The target is an HTH marR-type domain-containing protein from unclassified Candidatus Omnitrophota.

Target sequence: MKREEKGMKKQSSPEKLGFLLQRIMKILRAQGRRVLAEENLTFPQYYALSLLNKKGFWEMSDLKKELLITGAGATGIANHLIKKRLAQRRRSTDDRRVVNIRITDKGKKIIERAFRQRRDYLASNLKRIDADKKKLLMKGLEIFASVLEEDI

Starting minibinder sequence: MSPETRRRIEEAKRLLEEYLEEDGERDALRYIRRIEGAKSEEERERALEAFERFARFAEEQFN

Predicted starting complex, target first:
């Protein structure tokens, strides 16, 4: 009777779990990036939008410095956000040569959608799992998390 | 370039490549060129800090 496959299965269980976790996380990360693609935003454009969201008022020159992009590149990012109505341009009342930029409500909604994406993606896919199997999944994950937390 | 600066560059690059994959490689190259081309230590440190902020943002979004 051959017992070597039991030894192989025993050796592969920790590796299989590790690969499953890595695979799941890679999928979740890729899905997070898809929100940006669906909104036609590159990551630098999304970063610029997030900067506008944190500090509601930016001089264009300061945004260019933070992004470390050529003047034309930073202008292109700003123009793209403005064209999509995610940001809006304002000339300074003190100096009309100074151009300021700020996020719009539509832009803030994109930031919120991106932050909630993982939850929304998980919720959508959990609905595709039978209730009994979903409870089993959640219980197994809770057990594993509890064991790991005891080592903290 | 100092060993510490190289270490910081490599860590920020690793984050971008992990969380943004090929797009992260392209973005990292853009930042690294600015850091390497800096004409003063003050300009280099400012560029490095901007690179690190960008990379941590990618981590925060997709970790």
């Amino acid at each position: 009777m051959k017992r070597e496959e039991k030894g192989m299965k025993k050796q592969s269980s920790p590796e299989k779990l590790g690969f499953l976790l890595q695979r799941i996380m890679k999928i979740l990360r890729a899905q997070g990036r898809r929100v940006l693609a669906e909104e036609n935003l590159t990551f630098p454009q999304y970063y610029a939008l997030s900067l506008l969201n944190k500090k509601g008022f930016w001089e264009m020159s300061d945004l260019k410095k933070e992004l470390l992009i050529t003047g034309a590149g930073a202008t292109g990012i700003a123009n793209h956000l403005i064209k999509k109505r995610l940001a809006q341009r304002r000339r300074s009342t003190d100096d009309r040569r100074v151009v300021n930029i700020r996020i719009t409500d539509k832009g803030k909604k994109i930031i919120e959608r991106a932050f909630r994406q993982r939850r929304d993606y998980l919720a959508s896919n959990l609905k595709r799992i039978d209730a009994d199997k979903k409870k089993l999944l959640m219980k197994g994950l809770e057990i594993f998390a509890s064991v790991l937390e005891e080592d903290i | 370039m100092s060993p510490e600066t190289r270490r910081r560059i490599e860590e920020a690059k690793r984050l971008l490549e992990e969380y943004l994959e090929e797009d992260g490689e392209r973005d990292a190259l853009r930042y690294i060129r600015r850091i390497e081309g800096a004409k003063s230590e003050e300009e280099r440190e400012r560029a490095l800090e901007a690179f690190e902020r960008f990379a941590r943002f990618a981590e925060e979004q997709f970790n």

All structures and binding changes described here are computed predictions, not measurements.

## Step 1: Q61Y

With Q61Y in place, the binder is predicted to bind the target better. In helix 3 of the binder, Q61 packs against and hydrogen-bonds to the target's Y46. Tyrosine keeps that packing and extends it to the target's G32, L36, F43, A114 and Q117, while the hydrogen bond shifts to the backbone of G32. The ring probably fills a largely nonpolar hollow that glutamine leaves partly empty. This variant becomes the working design.

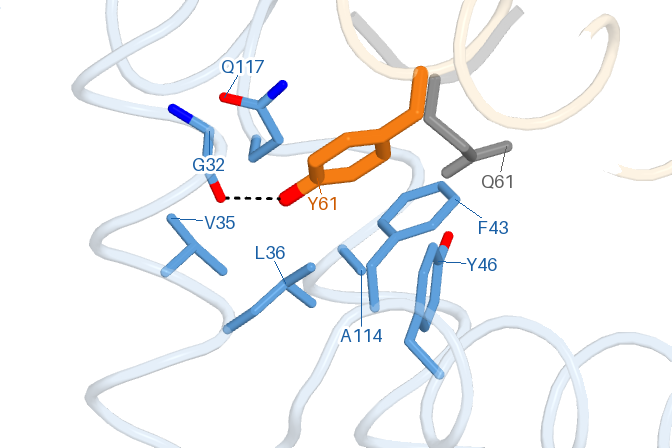
Q61Y among the target's G32, L36, F43, Y46, A114 and Q117, with the old side chain gray, the new one orange and target residues blue. In every panel, a dashed line is a polar contact in that particular model; the text follows the consensus of the predictions, so the two can differ.

## Step 2: F62Y

F62Y leaves the predicted affinity about where it was. Either ring at this helix 3 position lies against the target's R29, G32, R33 and F43, and a backbone hydrogen bond to R118 persists. The tyrosine variant adds a backbone hydrogen bond with R29, to no evident benefit. The ring seems to be what matters, and F62 stays.

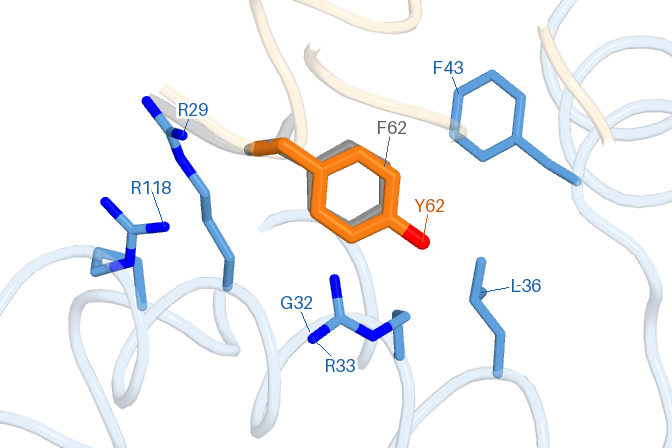
F62Y with the target's R29, G32, R33, F43 and R118.

## Step 3: F54V+F62L

Once F54V+F62L is introduced, the modelled binder holds the target far more loosely. In helix 3, valine at 54 still touches the target's F43 and Y47 but no longer reaches P44. Leucine at 62 retains only G32, giving up R29, R33, F43 and the backbone bond to R118. The binder's Y61 also slips off the target's G32 and F43.

Both replacements are hydrophobic, which suggests that this surface needs the size and flat shape of rings as well. The loss cannot be divided between the substitutions, and neither is kept.

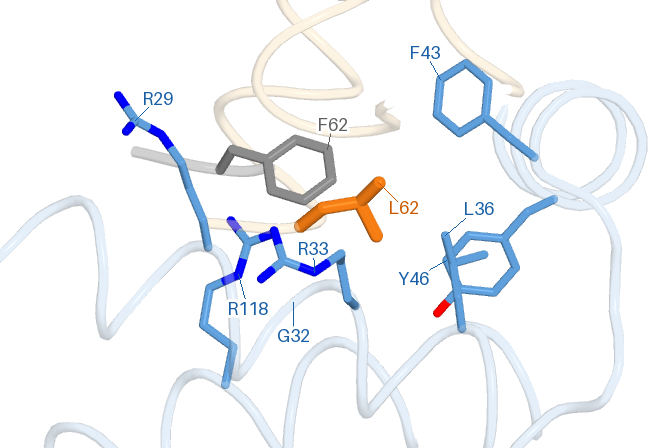
F62L with the target's R29, G32, R33, F43 and R118.

## Step 4: R53A+F54R

Relative to the working design, R53A+F54R greatly weakens the predicted association, and no reliable bound arrangement emerges. The binder's R53 ordinarily forms a salt bridge with the target's E66, while F54 rests on F43, P44 and Y47. The variant removes the bridge and puts a charge where a ring met a nonpolar patch. Either could be costly, and both are discarded.

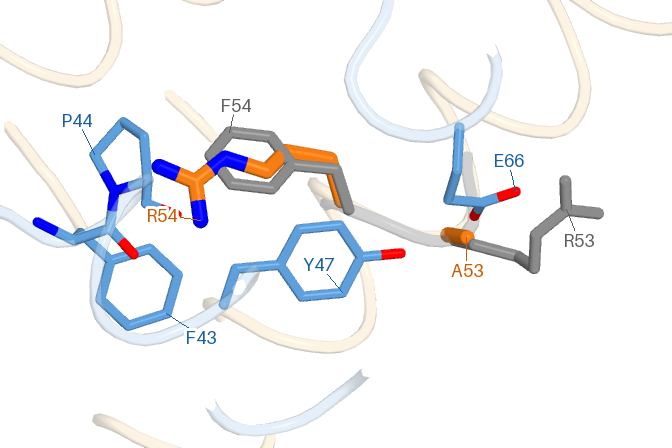
R53A+F54R laid onto the earlier design's pose, near the target's F43, P44, Y47 and E66.

## Step 5: A50Q

With A50Q in place, the binder is expected to bind about as well as before. Alanine at this helix 3 position touches the target's L68, and glutamine reaches E66 too. However, the binder's R30 and Y31 lose their packing on the target's I69 and L67, respectively. The gain and losses may cancel, and A50 is retained.

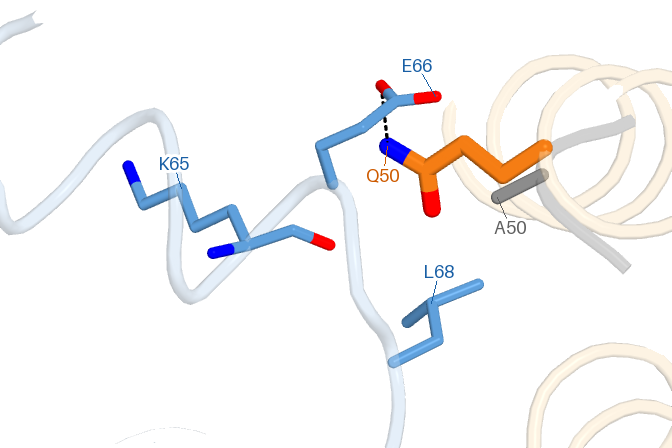
A50Q beside the target's K65, E66 and L68.

## Step 6: L20N+A58V

As a result of L20N+A58V, much of the predicted affinity is lost. The binder's L20, in helix 1, and A58, in helix 3, both contact the target's F43, as do their replacements. Farther away, the binder's R30, Y31 and A47 lose contacts with the target's L67–I69 stretch, although Y61 picks up R118.

Asparagine is a poor partner for a nonpolar ring, and branched valine is bulkier than alanine and less suited to a helix. Either might shift how the binder sits. The working design is unchanged.

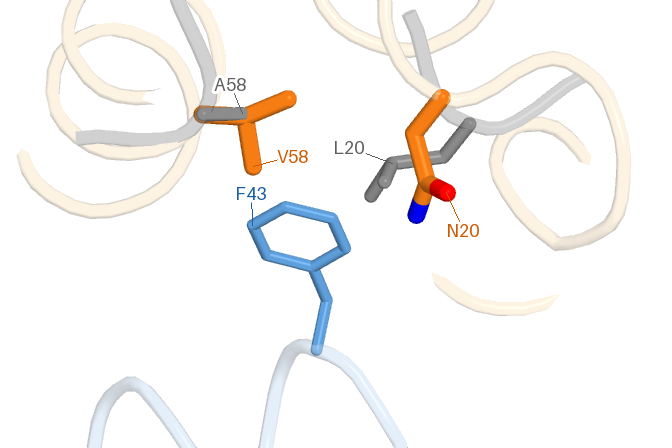
L20N+A58V around the target's F43.

## Step 7: Y61H

Once Y61H is made, the binder is predicted to bind far more loosely. Histidine contacts the target's F43, Y46 and A114 and hydrogen-bonds to Y46, but it loses G32, L36 and Q117. Because this substitution comes alone, it shows that not every ring will serve here. Tyrosine probably fits because it is longer, offers more nonpolar surface and can reach the target's G32 backbone. Y61 stays.

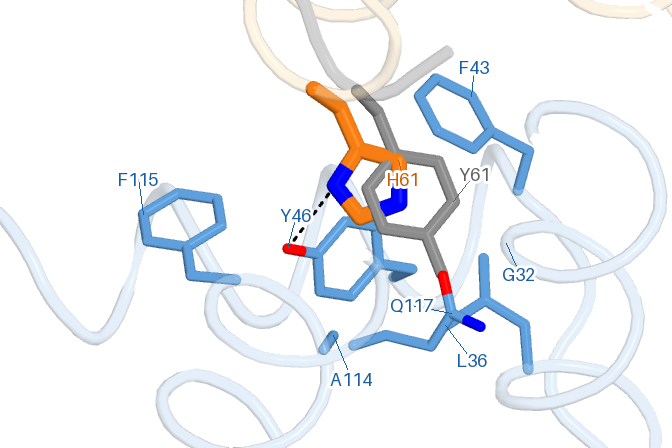
Y61H among the target's G32, L36, F43, Y46, A114 and Q117.

## Step 8: R53N+F57Q

Compared with the working design, R53N+F57Q sharply weakens the computed association, leaving the binder without a dependable docked position. In helix 3, F57 normally lies against the target's F43, Y46, Y47 and S50, a mostly aromatic surface that glutamine should cover poorly. Neutral asparagine at 53 also cannot form the salt bridge to the target's E66. The effects cannot be separated, and the pair is dropped.

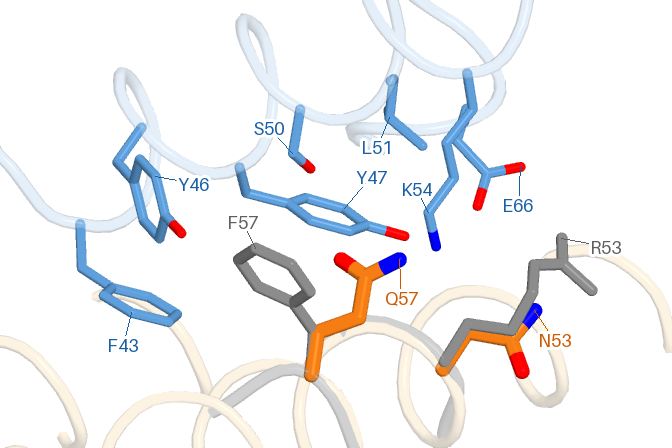
R53N+F57Q laid onto the earlier design's pose, with the target's F43, Y46, Y47, S50 and E66.

## Step 9: Y19L

With Y19L in place, the model predicts better binding. Leucine at this helix 1 position does what tyrosine did, packing on the target's R29 and keeping a backbone hydrogen bond to R33. Nearby, the binder's E21 gains packing on R33.

So small a change in contacts does not fully explain the improvement. Leucine favors helices and may sit more comfortably along the hydrocarbon part of the arginine side chain. Y19L joins Q61Y in the working design.

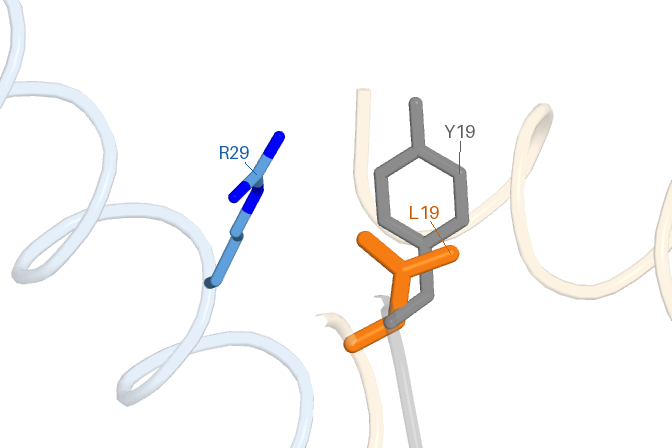
Y19L beside the target's R29.

## Step 10: D27Q

With D27Q, predicted affinity is neither appreciably gained nor lost. Aspartate and glutamine at this helix 2 position both touch the target's P44, and the binder's R30 gains a hydrogen bond to the target's L67 backbone. The contact with proline apparently does not depend on a negative charge. The working design keeps D27.

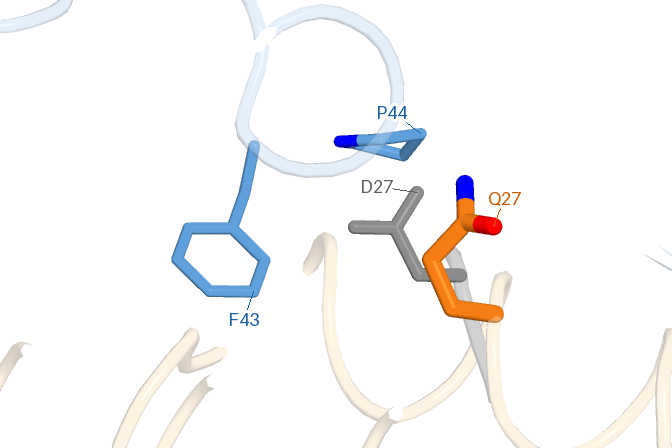
D27Q next to the target's F43 and P44.

## Step 11: R46V+R53A

Once R46V+R53A is introduced, predicted binding is far weaker, and the model cannot place the binder with confidence. Both arginines lie in helix 3, and in the current working design R46 only grazes the target's L68, while R53 only brushes the target's Y47 and E66.

These faint contacts do not account for the result. The arginines may support the helix or provide favorable charge near the target's E66. Every variant lacking R53 has fared badly, but always with a second substitution, so its own role is uncertain. Both arginines stay.

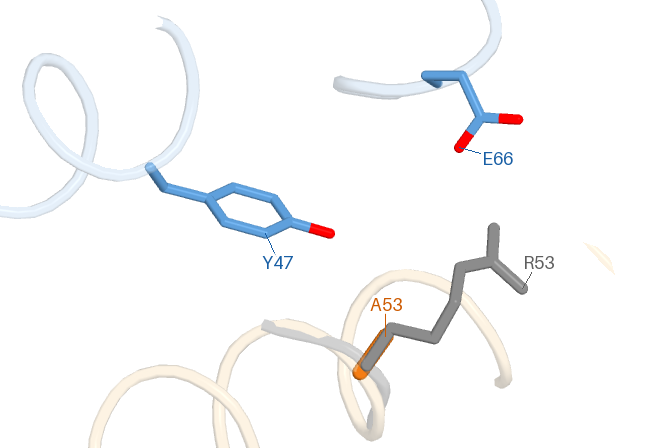
R53A laid onto the earlier design's pose, near the target's Y47 and E66.

## Step 12: A47Y+F54Y

Relative to the working design, A47Y+F54Y strengthens the predicted association. In helix 3, the binder's A47 hardly reaches the target's L68, whereas tyrosine packs against it. Y54 preserves the contacts with the target's F43, P44 and Y47 and adds L67. In helix 2, the binder's R30 and Y31 gain hydrogen bonds to the target backbone at L67 and E66, respectively, while D27 leaves P44.

The larger side chains appear to settle the binder against the region around the target's L68 loop. Neither can be credited alone, and both are carried forward.

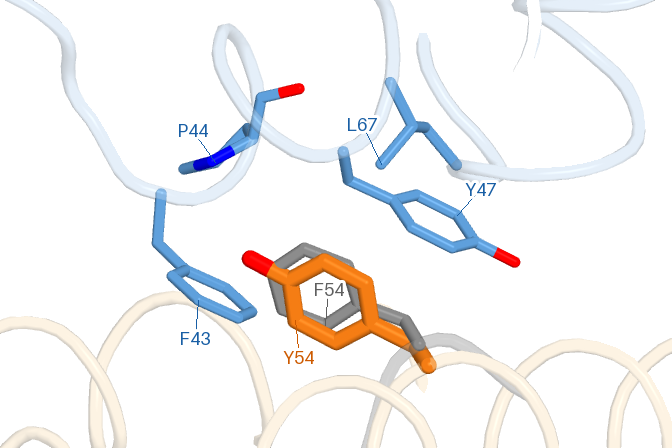
F54Y with the target's F43, P44, Y47 and L67.

## Step 13: R34A+Y61Q

With R34A+Y61Q in place, the binder is expected to bind worse. In helix 2, R34 packs on the target's L68 and hydrogen-bonds to its backbone, whereas alanine keeps only the packing. Glutamine at 61 again contacts just the target's Y46. The binder's A50 and Y54 also lose their hold on the target's L68 and L67, respectively.

Step 1 suggests that giving up Y61 explains at least part of the decline, while the cost of R34A is unresolved. Neither is kept.

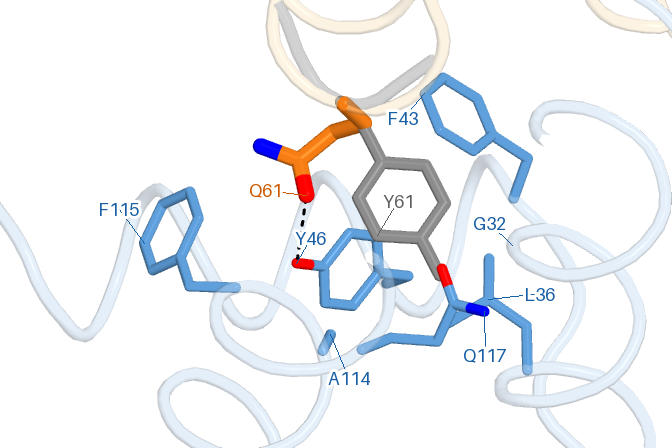
Y61Q among the target's G32, L36, F43, Y46, A114 and Q117.

## Step 14: L19E+A50Y

As a result of L19E+A50Y, predicted affinity falls steeply. Glutamate at 19 forms a salt bridge with the target's R29 but gives up leucine's packing there and the backbone bond to R33. Tyrosine at 50 adds the target's K65 to the E66 and L68 that alanine already touches. Around it, the binder's R30 and R34 lose their hydrogen bonds to the target's backbone and Y54 loses L67, although Y31, R34 and Y61 find new contacts.

The bulky ring may displace its neighbors, or the salt bridge may be a poor trade for nonpolar packing. The working design retains L19 and A50.

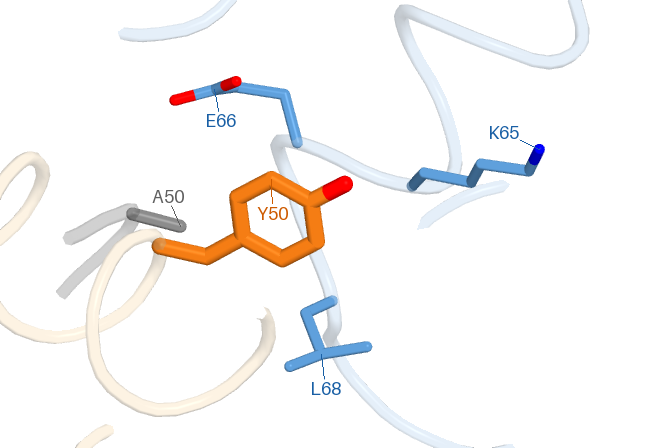
A50Y beside the target's K65, E66 and L68.

## Step 15: Y54W+Y61M

Once Y54W+Y61M is made, the computed binding is much weaker, with no trustworthy bound pose. Tryptophan may be too large for the site that Y54 occupies among the target's F43, P44, Y47 and L67. Methionine at 61 has neither a ring to spread over the neighboring hollow nor a hydroxyl to offer the target's G32 backbone. Without a pose these remain conjectures, and both tyrosines stay.

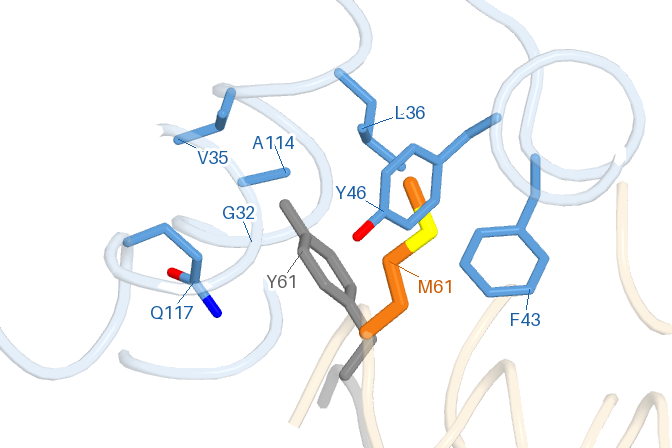
Y61M laid onto the earlier design's pose, among the target's G32, L36, F43, Y46, A114 and Q117.

## Step 16: E18V

Compared with the working design, E18V scarcely alters the predicted association. In helix 1, E18 forms a salt bridge with the target's R29, whereas valine only skims R29 and R33. The binder's A50 also loses contact with the target's L68. The bridge seems to contribute little, perhaps because water competes for both charges. E18 is retained.

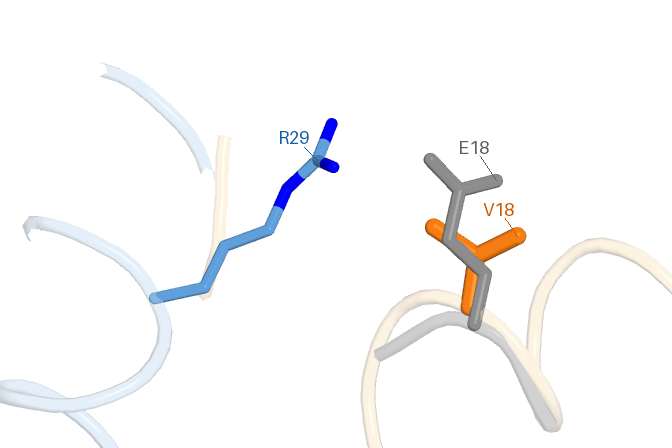
E18V near the target's R29.

## The resulting design

The best design overall carries Y19L+A47Y+F54Y+Q61Y. It is predicted to bind far better than the starting design, and its interface is modelled with confidence.

Final sequence: MSPETRRRIEEAKRLLEELLEEDGERDALRYIRRIEGAKSEEERERYLEAFERYARFAEEYFN

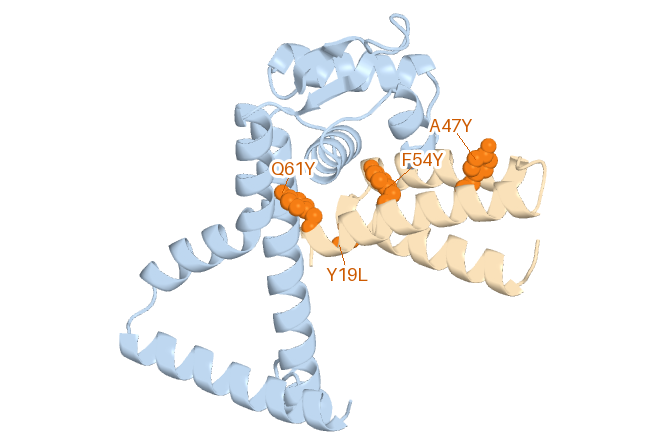
The whole final complex, with the target pale blue, the binder pale orange and the side chains that differ from the start shown as orange spheres.

## What this target wants from a binder

The predictions favor a row of aromatic side chains on binder helix 3, at 54, 57, 61 and 62, gathered around the target's F43. The clearest preference is for tyrosine at 61, which spans the hollow lined by the target's G32, L36, Y46, A114 and Q117. Position 62 accepts phenylalanine or tyrosine. The evidence for tyrosine at 54, phenylalanine at 57, and leucine at 20 with alanine at 58 comes only from paired substitutions.

On one flank, the predictions favor leucine at binder position 19 against the target's R29. On the other, they favor tyrosines at 47 and 54 together, with R30, Y31 and R34 hydrogen-bonding to the target backbone from E66 to L68. R53, which pairs with the target's E66, is prudent to keep, although it is never changed alone. Positions 18, 27 and 50 tolerate valine, glutamine and glutamine, respectively, without predicted benefit.

The changes to avoid, on these predictions, are shrinking the helix 3 rings or replacing them with charged or flexible polar side chains. Tryptophan at 54, tyrosine at 50 and glutamate at 19 also warrant caution, since each appears only in a pair that fares badly. An added salt bridge or hydrogen bond is no guarantee of tighter modelled binding, and the gains here accompany nonpolar and aromatic side chains that fit the target's surface.